A minibinder for a DUF3168 domain-containing protein

How can a small helical protein cover a surface that is oily in the middle and charged at the edges? This site, on a DUF3168 domain-containing protein from Bacillota, sets nonpolar side chains from a helix and neighboring strands among aspartates, a lysine and backbone groups able to form hydrogen bonds. A 63-residue minibinder faces it with two helices.

Target: MTLIEQIAYYLHENNIGIFDPTGVTGNIFLATVPDKPDQCIAIFPAGGTQSNGKLAYDNPNIQIWIRGSNNPITGMVKAQDIYDLLHGFYQSRFYPDGNYILDCLGQQSAPISIGKDSQGRFEFSLNFKIEHQNINRRNS

Starting binder: SMLEVYIEFISETLEEFKKAEEINRRDARIFAKKFESMVKQFPELKEMYGEQVEELLEEAEKN

Predicted starting complex, target first:
Amino acid sequence: MTLIEQIAYYLHENNIGIFDPTGVTGNIFLATVPDKPDQCIAIFPAGGTQSNGKLAYDNPNIQIWIRGSNNPITGMVKAQDIYDLLHGFYQSRFYPDGNYILDCLGQQSAPISIGKDSQGRFEFSLNFKIEHQNINRRNS
Amino acid sequence: SMLEVYIEFISETLEEFKKAEEINRRDARIFAKKFESMVKQFPELKEMYGEQVEELLEEAEKN
């Protein structure tokens, strides 16, 4: 199970949204941003060119992209709730038998407003640096 | 530019609060925190919107 899948389940369990692992329904998606539903969350492996080349190190970054409604408050509040949930997540697992997370730190003090899309829906981003699995792989 | 993005977000958000019959206190506080973060990047936003954000918070606290 990938780290972004584990985070999607954690958001679901904490009533942030609905994660369907098939990707057909719900409003939490992995590595894609569908046109519907209007209000959705997408979790990406992160980095410079959107983390597509990030391999095999203990400090992966993730980006969480949030689309709200045409009302700017909707997405702002959702993004803040996600930030408050994930920032400072410490010495635990997002998912049972998942990666052991030493720390999860937001890279800004607040969600970043990215503007509106072509349908006038307000968008926000969050970036987290995650430290995991160090205990069992320090000597490898 | 990022300044133009922030101006649009702030102005639209203030308009949405004006449309509301009652101002949600939690939402207003979250917005004010967001506004202060934007002001750190672009101090001119405080001159442009600071008074409106203060009035928003005062009105929200009455609820």
């Amino acid at each position: 199970m990938t780290l972004i899948e584990q985070i999607a389940y954690y958001l679901h369990e904490n009533n942030i949204g609905i994660f369907d692992p098939t990707g057909v329904t719900g409003n939490i998606f992995l590595a894609t941003v569908p046109d519907k539903p209007d209000q959705c969350i997408a979790i990406f492996p992160a980095g410079g060119t959107q983390s597509n080349g990030k391999l095999a190190y203990d400090n992966p970054n993730i980006q969480i992209w949030i689309r709200g409604s045409n009302n700017p408050i909707t997405g702002m509040v959702k993004a803040q709730d996600i930030y408050d949930l994930l920032h400072g997540f410490y010495q635990s697992r997002f998912y049972p038998d998942g990666n052991y997370i030493l720390d999860c730190l937001g890279q800004q003090s607040a969600p970043i407003s990215i503007g509106k899309d072509s349908q006038g829906r307000f968008e926000f981003s969050l970036n987290f640096k995650i430290e995991h699995q160090n205990i069992n792989r320090r000597n490898s | 530019s990022m300044l133009e993005v922030y101006i649009e977000f702030i102005s639209e958000t203030l308009e949405e609060f004006k449309k509301a019959e009652e101002i949600n206190r939690r939402d207003a506080r979250i917005f004010a925190k967001k506004f202060e973060s934007m002001v750190k990047q672009f101090p001119e936003l405080k001159e442009m919107y600071g008074e409106q954000v203060e009035e928003l918070l005062e009105e929200a606290e009455k609820n």

All structures and effects described here come from computer models, and none has been checked by experiment. Each variant is built on and compared with the reference, the best design up to that point. Mutations are always in the binder; residues numbered 70 and above belong to the target.

1. Binder Asp27, in the second helix, lies against target Ile73 and Val77. What does Asp27Glu do? Prediction: The variant ranks lower. Glu27 keeps Ile73 but leaves Val77, while binder Glu12 gains a salt bridge to Lys116. The longer side chain may fit less snugly in this setting.

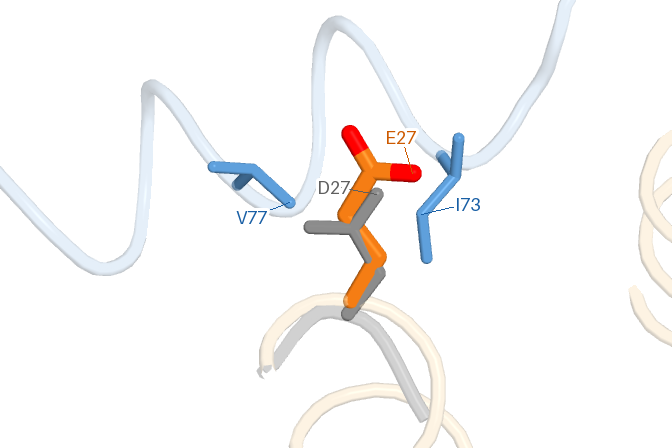
Asp27Glu near Ile73 and Val77, with the old side chain gray, the new one orange and target residues blue. These views use one predicted model apiece and draw its polar contacts as dashes; some don't hold up in repeat predictions, and the text doesn't count them.

2. Glu16, in the first helix, rests on the target's Asn71 and Pro72. How does Glu16Asp fare? Prediction: Binding is expected to be much weaker, and the model finds no reliable placement for the binder. The charge is unchanged, so the shorter reach is the likely cause.

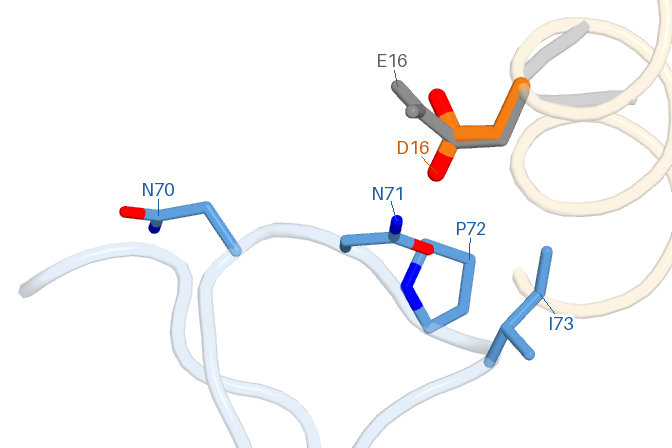
Glu16Asp overlaid on the reference pose, beside Asn71, Pro72 and Ile73.

3. Glu8 forms a salt bridge with target Lys116, and Phe9 sits among Pro72, Met76, Phe122 and Phe124. What follows from Glu8Asp + Phe9His? Prediction: The pair scores far below the reference, with no dependable docking. A shorter acid could strain the bridge, and a polar ring could suit the oily pocket poorly; their effects cannot be separated.

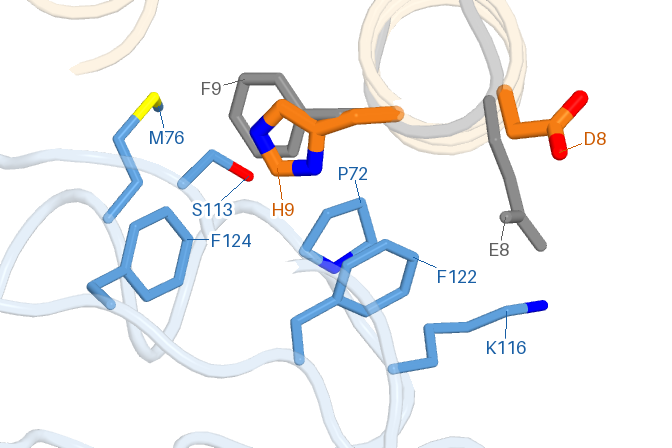
Glu8Asp + Phe9His overlaid on the reference pose, with Pro72, Met76, Lys116, Phe122 and Phe124.

4. Val5 grazes the target strand from Ser113 to Gly115, Glu8 pairs with Lys116, and Ser37 brushes Ser109 and Ala110. What about Val5Ser + Glu8Ala + Ser37Asn? Prediction: These mutations are predicted to impair binding severely, leaving the pose uncertain. Alanine cannot form the salt bridge, though the other changes may also contribute.

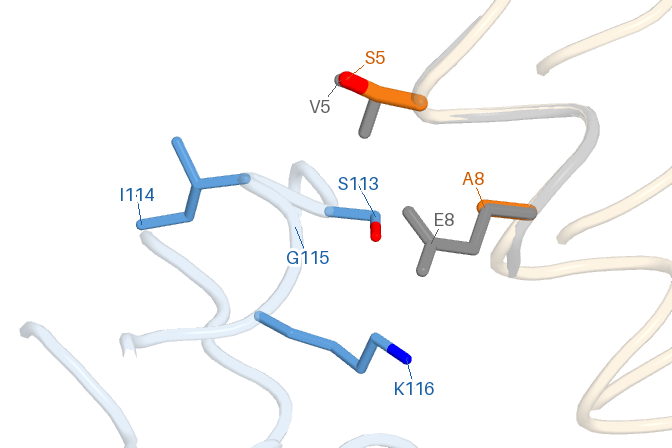
Val5Ser and Glu8Ala overlaid on the reference pose, along Ser113 to Lys116.

5. Phe31, in the second helix, leans on target Met76. What is the effect of Phe31Arg? Prediction: It is expected to reduce affinity sharply, and no convincing complex emerges. Arginine probably puts a charge where nonpolar packing is needed.

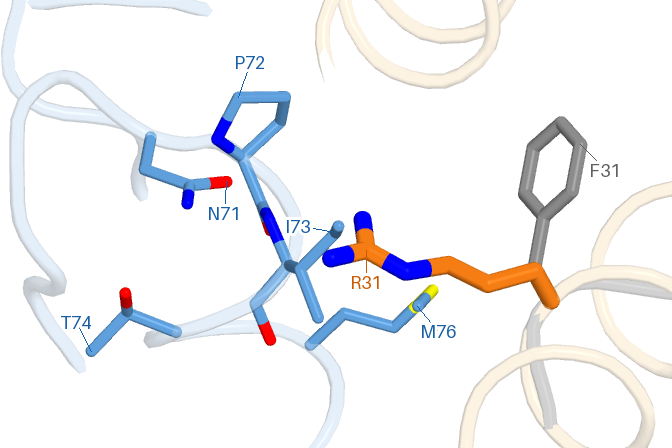
Phe31Arg overlaid on the reference pose, near Pro72, Ile73 and Met76.

6. Phe9 fills the pocket by target Phe122 and Phe124, Arg26 pairs with Asp81, and Ser37 skims Ser109 and Ala110. Where does Phe9His + Arg26Thr + Ser37Asp rank? Prediction: Far lower, without a trustworthy pose. Histidine at position 9 is again a suspect, but so is the removal of the arginine's charge.

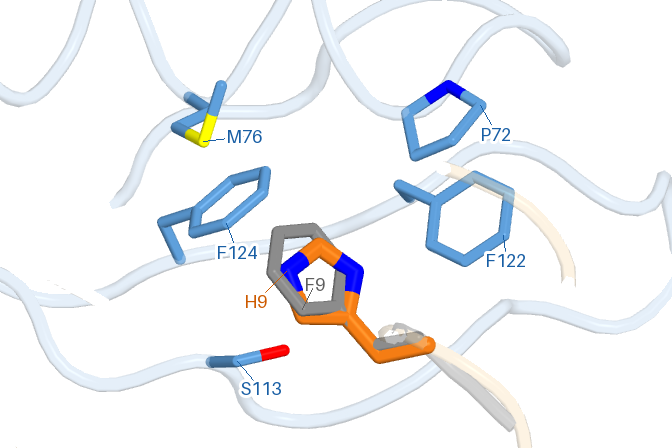
Phe9His overlaid on the reference pose, among Pro72, Met76, Phe122 and Phe124.

7. Val5 lightly touches the strand around target Ile114, while Glu16 meets Asn71 and Pro72. What happens with Val5Phe + Glu16Lys? Prediction: The variant scores well below the reference and cannot be placed with confidence. Crowding at the strand, charge reversal at position 16, or both could be responsible.

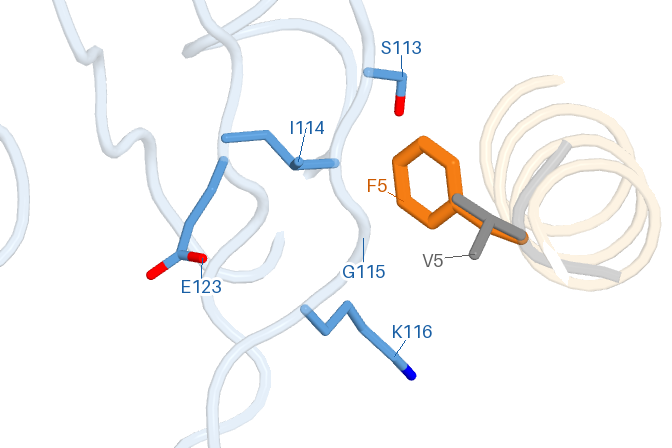
Val5Phe overlaid on the reference pose, beside Ser113, Ile114 and Gly115.

8. Glu12, in the first helix, lies on the ring of target Phe122. What does Glu12Ala bring? Prediction: Predicted binding is much stronger, and this becomes the reference. Ala12 settles on Pro72, Glu16 reaches Ile73, and Arg26 adds a salt bridge to Asp84, although Ile30 leaves Val77. Replacing a long acid with a methyl group plausibly lets the helix sit closer to a nonpolar surface.

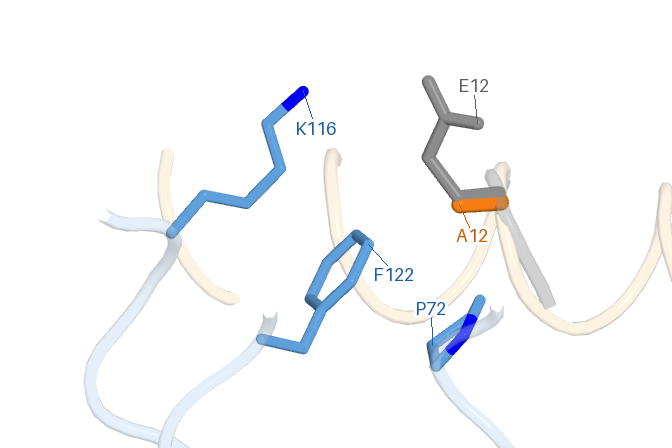
Glu12Ala with Pro72, Lys116 and Phe122.

9. Phe9 occupies its pocket, Asp27 touches target Ile73 and Val77, and Ile30 touches Met76 and Gln80. How does Phe9Ile + Asp27Glu + Ile30Leu compare? Prediction: It ranks far lower. Ile9 retains only Phe122 and Glu27 only Ile73. Leu30 adds Val77 and Thr13 gains Ile73, but the Glu16–Ile73 and Arg26–Asp84 contacts disappear. An underfilled pocket is a reasonable explanation, though no mutation is isolated.

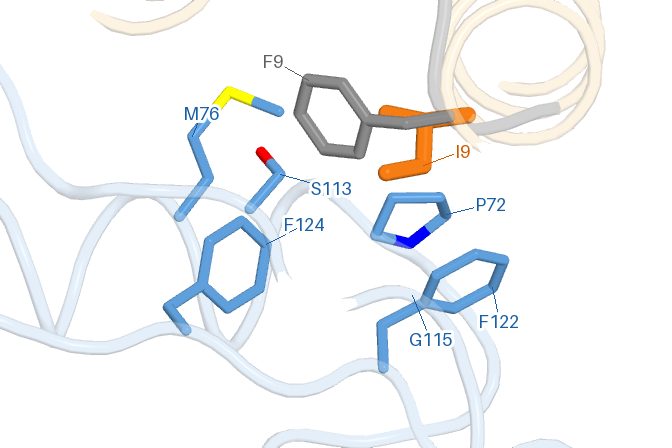
Phe9Ile among Pro72, Met76, Phe122 and Phe124.

10. Glu8 pairs with target Lys116; Lys34 lies against Met76 and Phe124 and hydrogen bonds to Ser113 and the Pro111 backbone. What comes of Glu8Trp + Lys34Arg? Prediction: A large drop in affinity is expected, with no credible docking. Tryptophan cannot supply the salt bridge, and arginine's broad tip may not fit where lysine does.

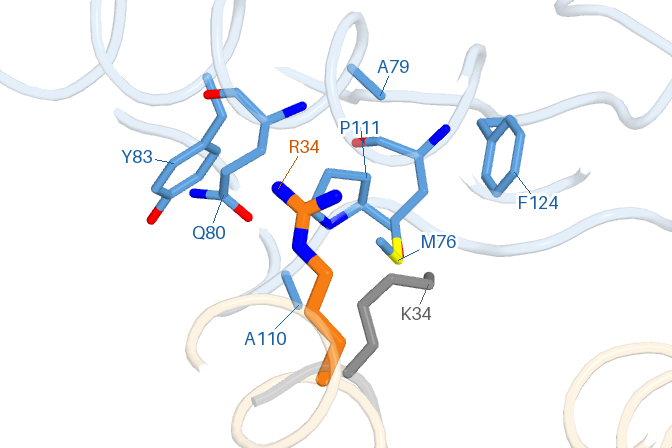
Lys34Arg overlaid on the reference pose, near Met76, Pro111 and Phe124.

11. Phe17 covers target Ile73, and Phe31 contacts Met76. What is the result of Phe17Leu + Phe31Ala? Prediction: The combination is predicted to impair binding heavily, and the pose is unresolved. Both replacements are nonpolar but smaller, so they may leave gaps at the interface or within the binder.

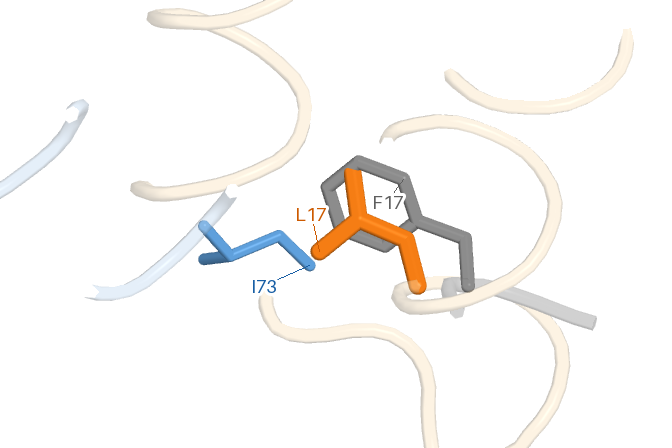
Phe17Leu overlaid on the reference pose, next to Ile73.

12. Thr13, in the first helix, makes only glancing contact with target Pro72 and Ile73. How does Thr13Trp perform? Prediction: It scores far below the reference, with no reliable arrangement of the complex. Light contact need not mean spare room, and the indole probably collides with the target helix.

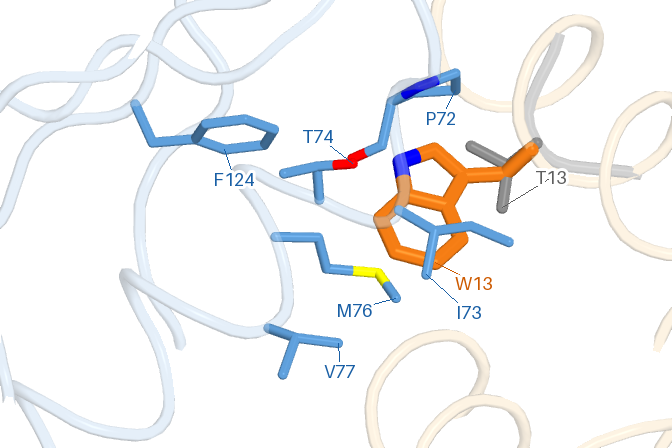
Thr13Trp overlaid on the reference pose, near Pro72, Ile73 and Met76.

13. Val5 now rests on target Ile114, while Ala20, in a binder loop, has no lasting contact. What does Val5Thr + Ala20Gln do? Prediction: The pair is predicted to improve binding and is carried forward. Thr5, similar in shape to valine, stays on Ile114, and Gln20 just brushes Ile73. These small contact changes do not explain the gain.

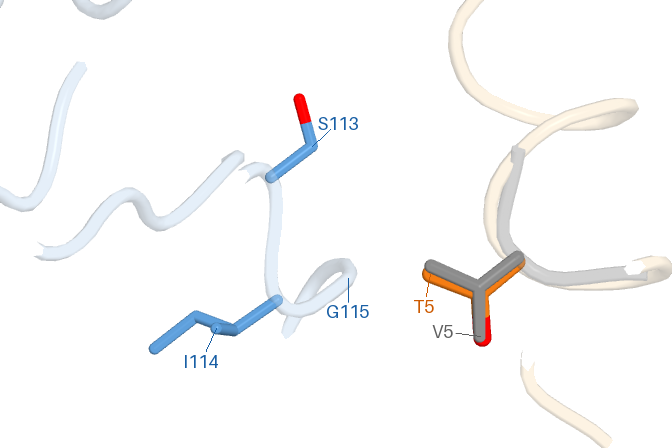
Val5Thr beside Ser113, Ile114 and Gly115.

14. Phe9 sits in its pocket, Ala12 touches target Pro72 and Phe122, and Ser37 grazes Ser109. What about Phe9Arg + Ala12Leu + Ser37Ala? Prediction: Predicted binding is far weaker, and the binder's position is uncertain. A buried charge at position 9 and extra bulk at position 12 are both plausible causes.

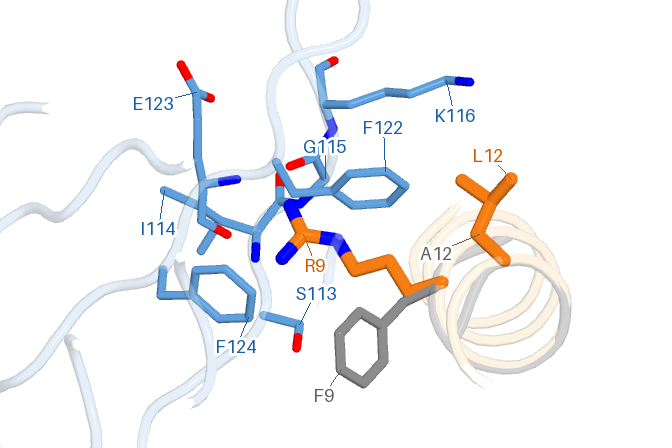
Phe9Arg and Ala12Leu overlaid on the reference pose, near Lys116, Phe122 and Phe124.

15. Glu16 spans target Asn71, Pro72 and Ile73. What changes with Glu16Gln? Prediction: The variant ranks much lower. Gln16 holds only Asn71. Together with the aspartate result, this suggests that both length and charge matter. The acid may favor the partial positive charge at the start of the target helix, although the contacts do not establish this.

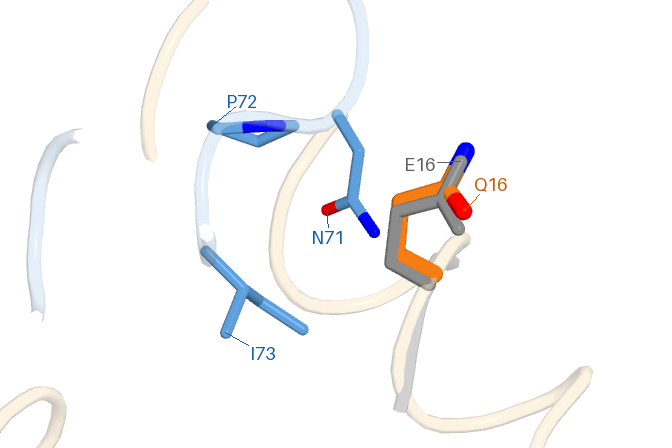
Glu16Gln with Asn71, Pro72 and Ile73.

16. Lys40, in the second helix, has no persistent contact with the target. What is the effect of Lys40Ala? Prediction: Predicted binding is essentially unchanged, and the reference keeps its lysine. Ala40 also stays clear of the target, which probably explains the indifference.

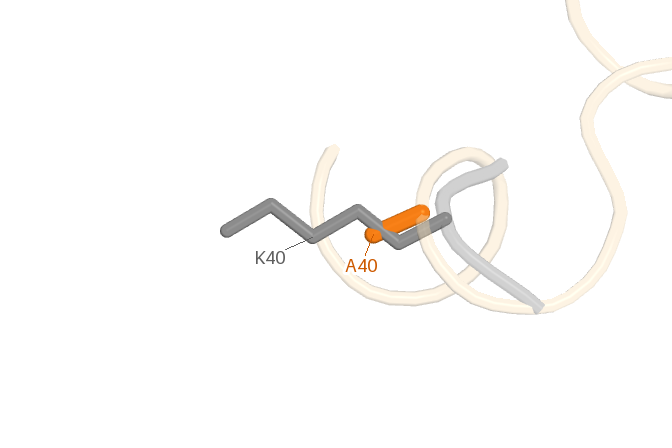
Lys40Ala, with no target residue near enough to draw.

17. Phe17 touches target Ile73, Arg26 forms salt bridges with Asp81 and Asp84, and Phe31 touches Met76. How does Phe17Met + Arg26Asn + Phe31Leu fare? Prediction: It is expected to reduce affinity greatly, and no dependable pose is found. Losing the positive charge, the aromatic rings, or both could account for this.

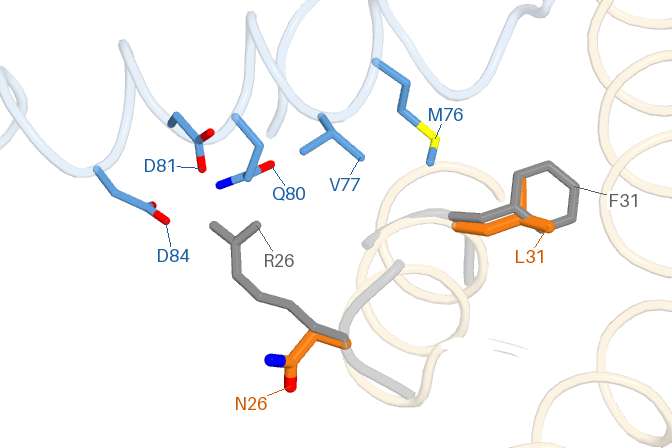
Arg26Asn and Phe31Leu overlaid on the reference pose, near Met76, Asp81 and Asp84.

18. Tyr6 skims target Ser113, Asp27 touches Ile73 and Val77, and Lys34 contacts Met76 and Phe124 while hydrogen bonding to Pro111 and Ser113. What follows from Tyr6Trp + Asp27Glu + Lys34Val? Prediction: The set scores above the reference and replaces it. Trp6 lies against Ser113 and hydrogen bonds to its backbone. Glu27 keeps only Ile73 and Val34 only Met76, while Ile30 regains Val77 and Lys33 meets Ala110. Trp6 may take over the hold on the strand from Lys34, but credit cannot be assigned. Asp27Glu ranks lower alone in the starting design, so it may simply be tolerated here.

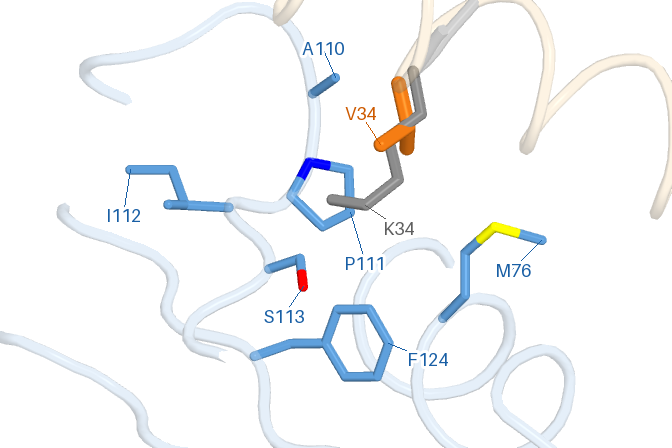
Lys34Val near Met76, Pro111, Ser113 and Phe124.

19. Ile30 nestles against Met76, Val77 and Gln80 on the target helix. What does Ile30Phe do? Prediction: Binding is expected to be much weaker. Phe30 keeps Val77 and Gln80 but loses Met76. The Val34–Met76 and Arg26–Asp84 contacts also go, despite new Thr5–Ile114 and Glu27–Val77 contacts. The ring probably pushes the second helix out of position.

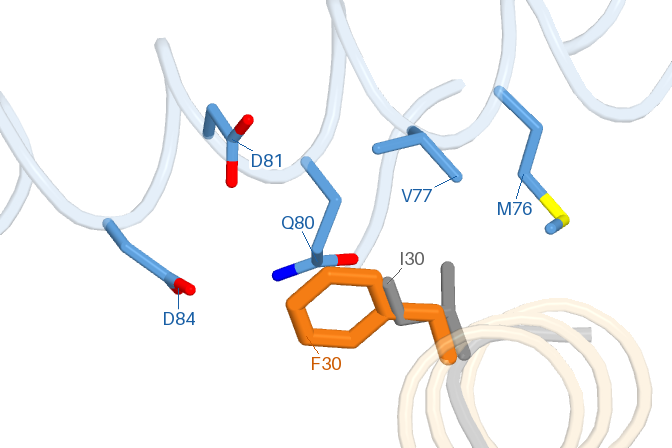
Ile30Phe with Met76, Val77, Gln80 and Asp84.

The best design overall is variant 18, carrying Val5Thr + Tyr6Trp + Glu12Ala + Ala20Gln + Asp27Glu + Lys34Val. It ranks far above the starting binder, and its interface is modelled with confidence.

Final binder: SMLETWIEFISATLEEFKKQEEINRREARIFAKVFESMVKQFPELKEMYGEQVEELLEEAEKN

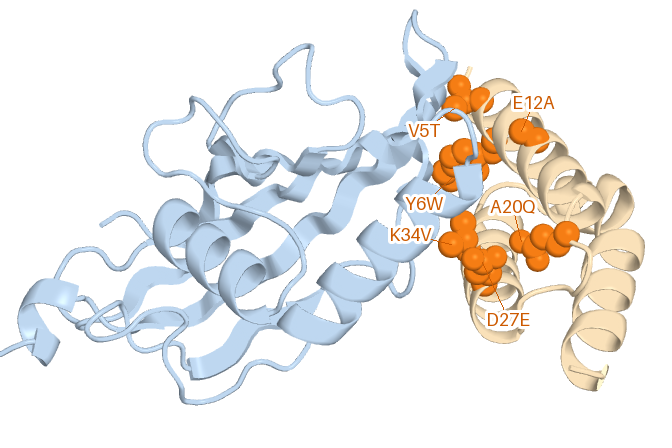
The whole final complex, with the target pale blue, the binder pale orange and side chains that differ from the start as orange spheres.

What does this target want from a binder? The predictions favor a closely fitted nonpolar center: binder Phe9 against target Pro72, Phe122 and Phe124, Phe17 on Ile73, and Ile30, Phe31 and Val34 around Met76. They favor small side chains where the first helix approaches the target, with alanine at position 12, the clearest single gain, and threonine at 13. Position 16 prefers glutamate to either aspartate or glutamine.

At the edges, the favored design pairs binder Glu8 with target Lys116 and Arg26 with Asp81 and Asp84, while Trp6 and Lys33 hydrogen bond to the backbone at Ser113 and Ser109. Support for these positions, and for Phe9 and Phe17, comes only from combined mutations or modelled contacts. Position 40 appears to matter little.

The predictions argue against large rings at positions 13 and 30, arginine at 31, and a shortened or neutral side chain at 16. More tentatively, they discourage replacing Phe9 or giving up the salt bridges at the rim.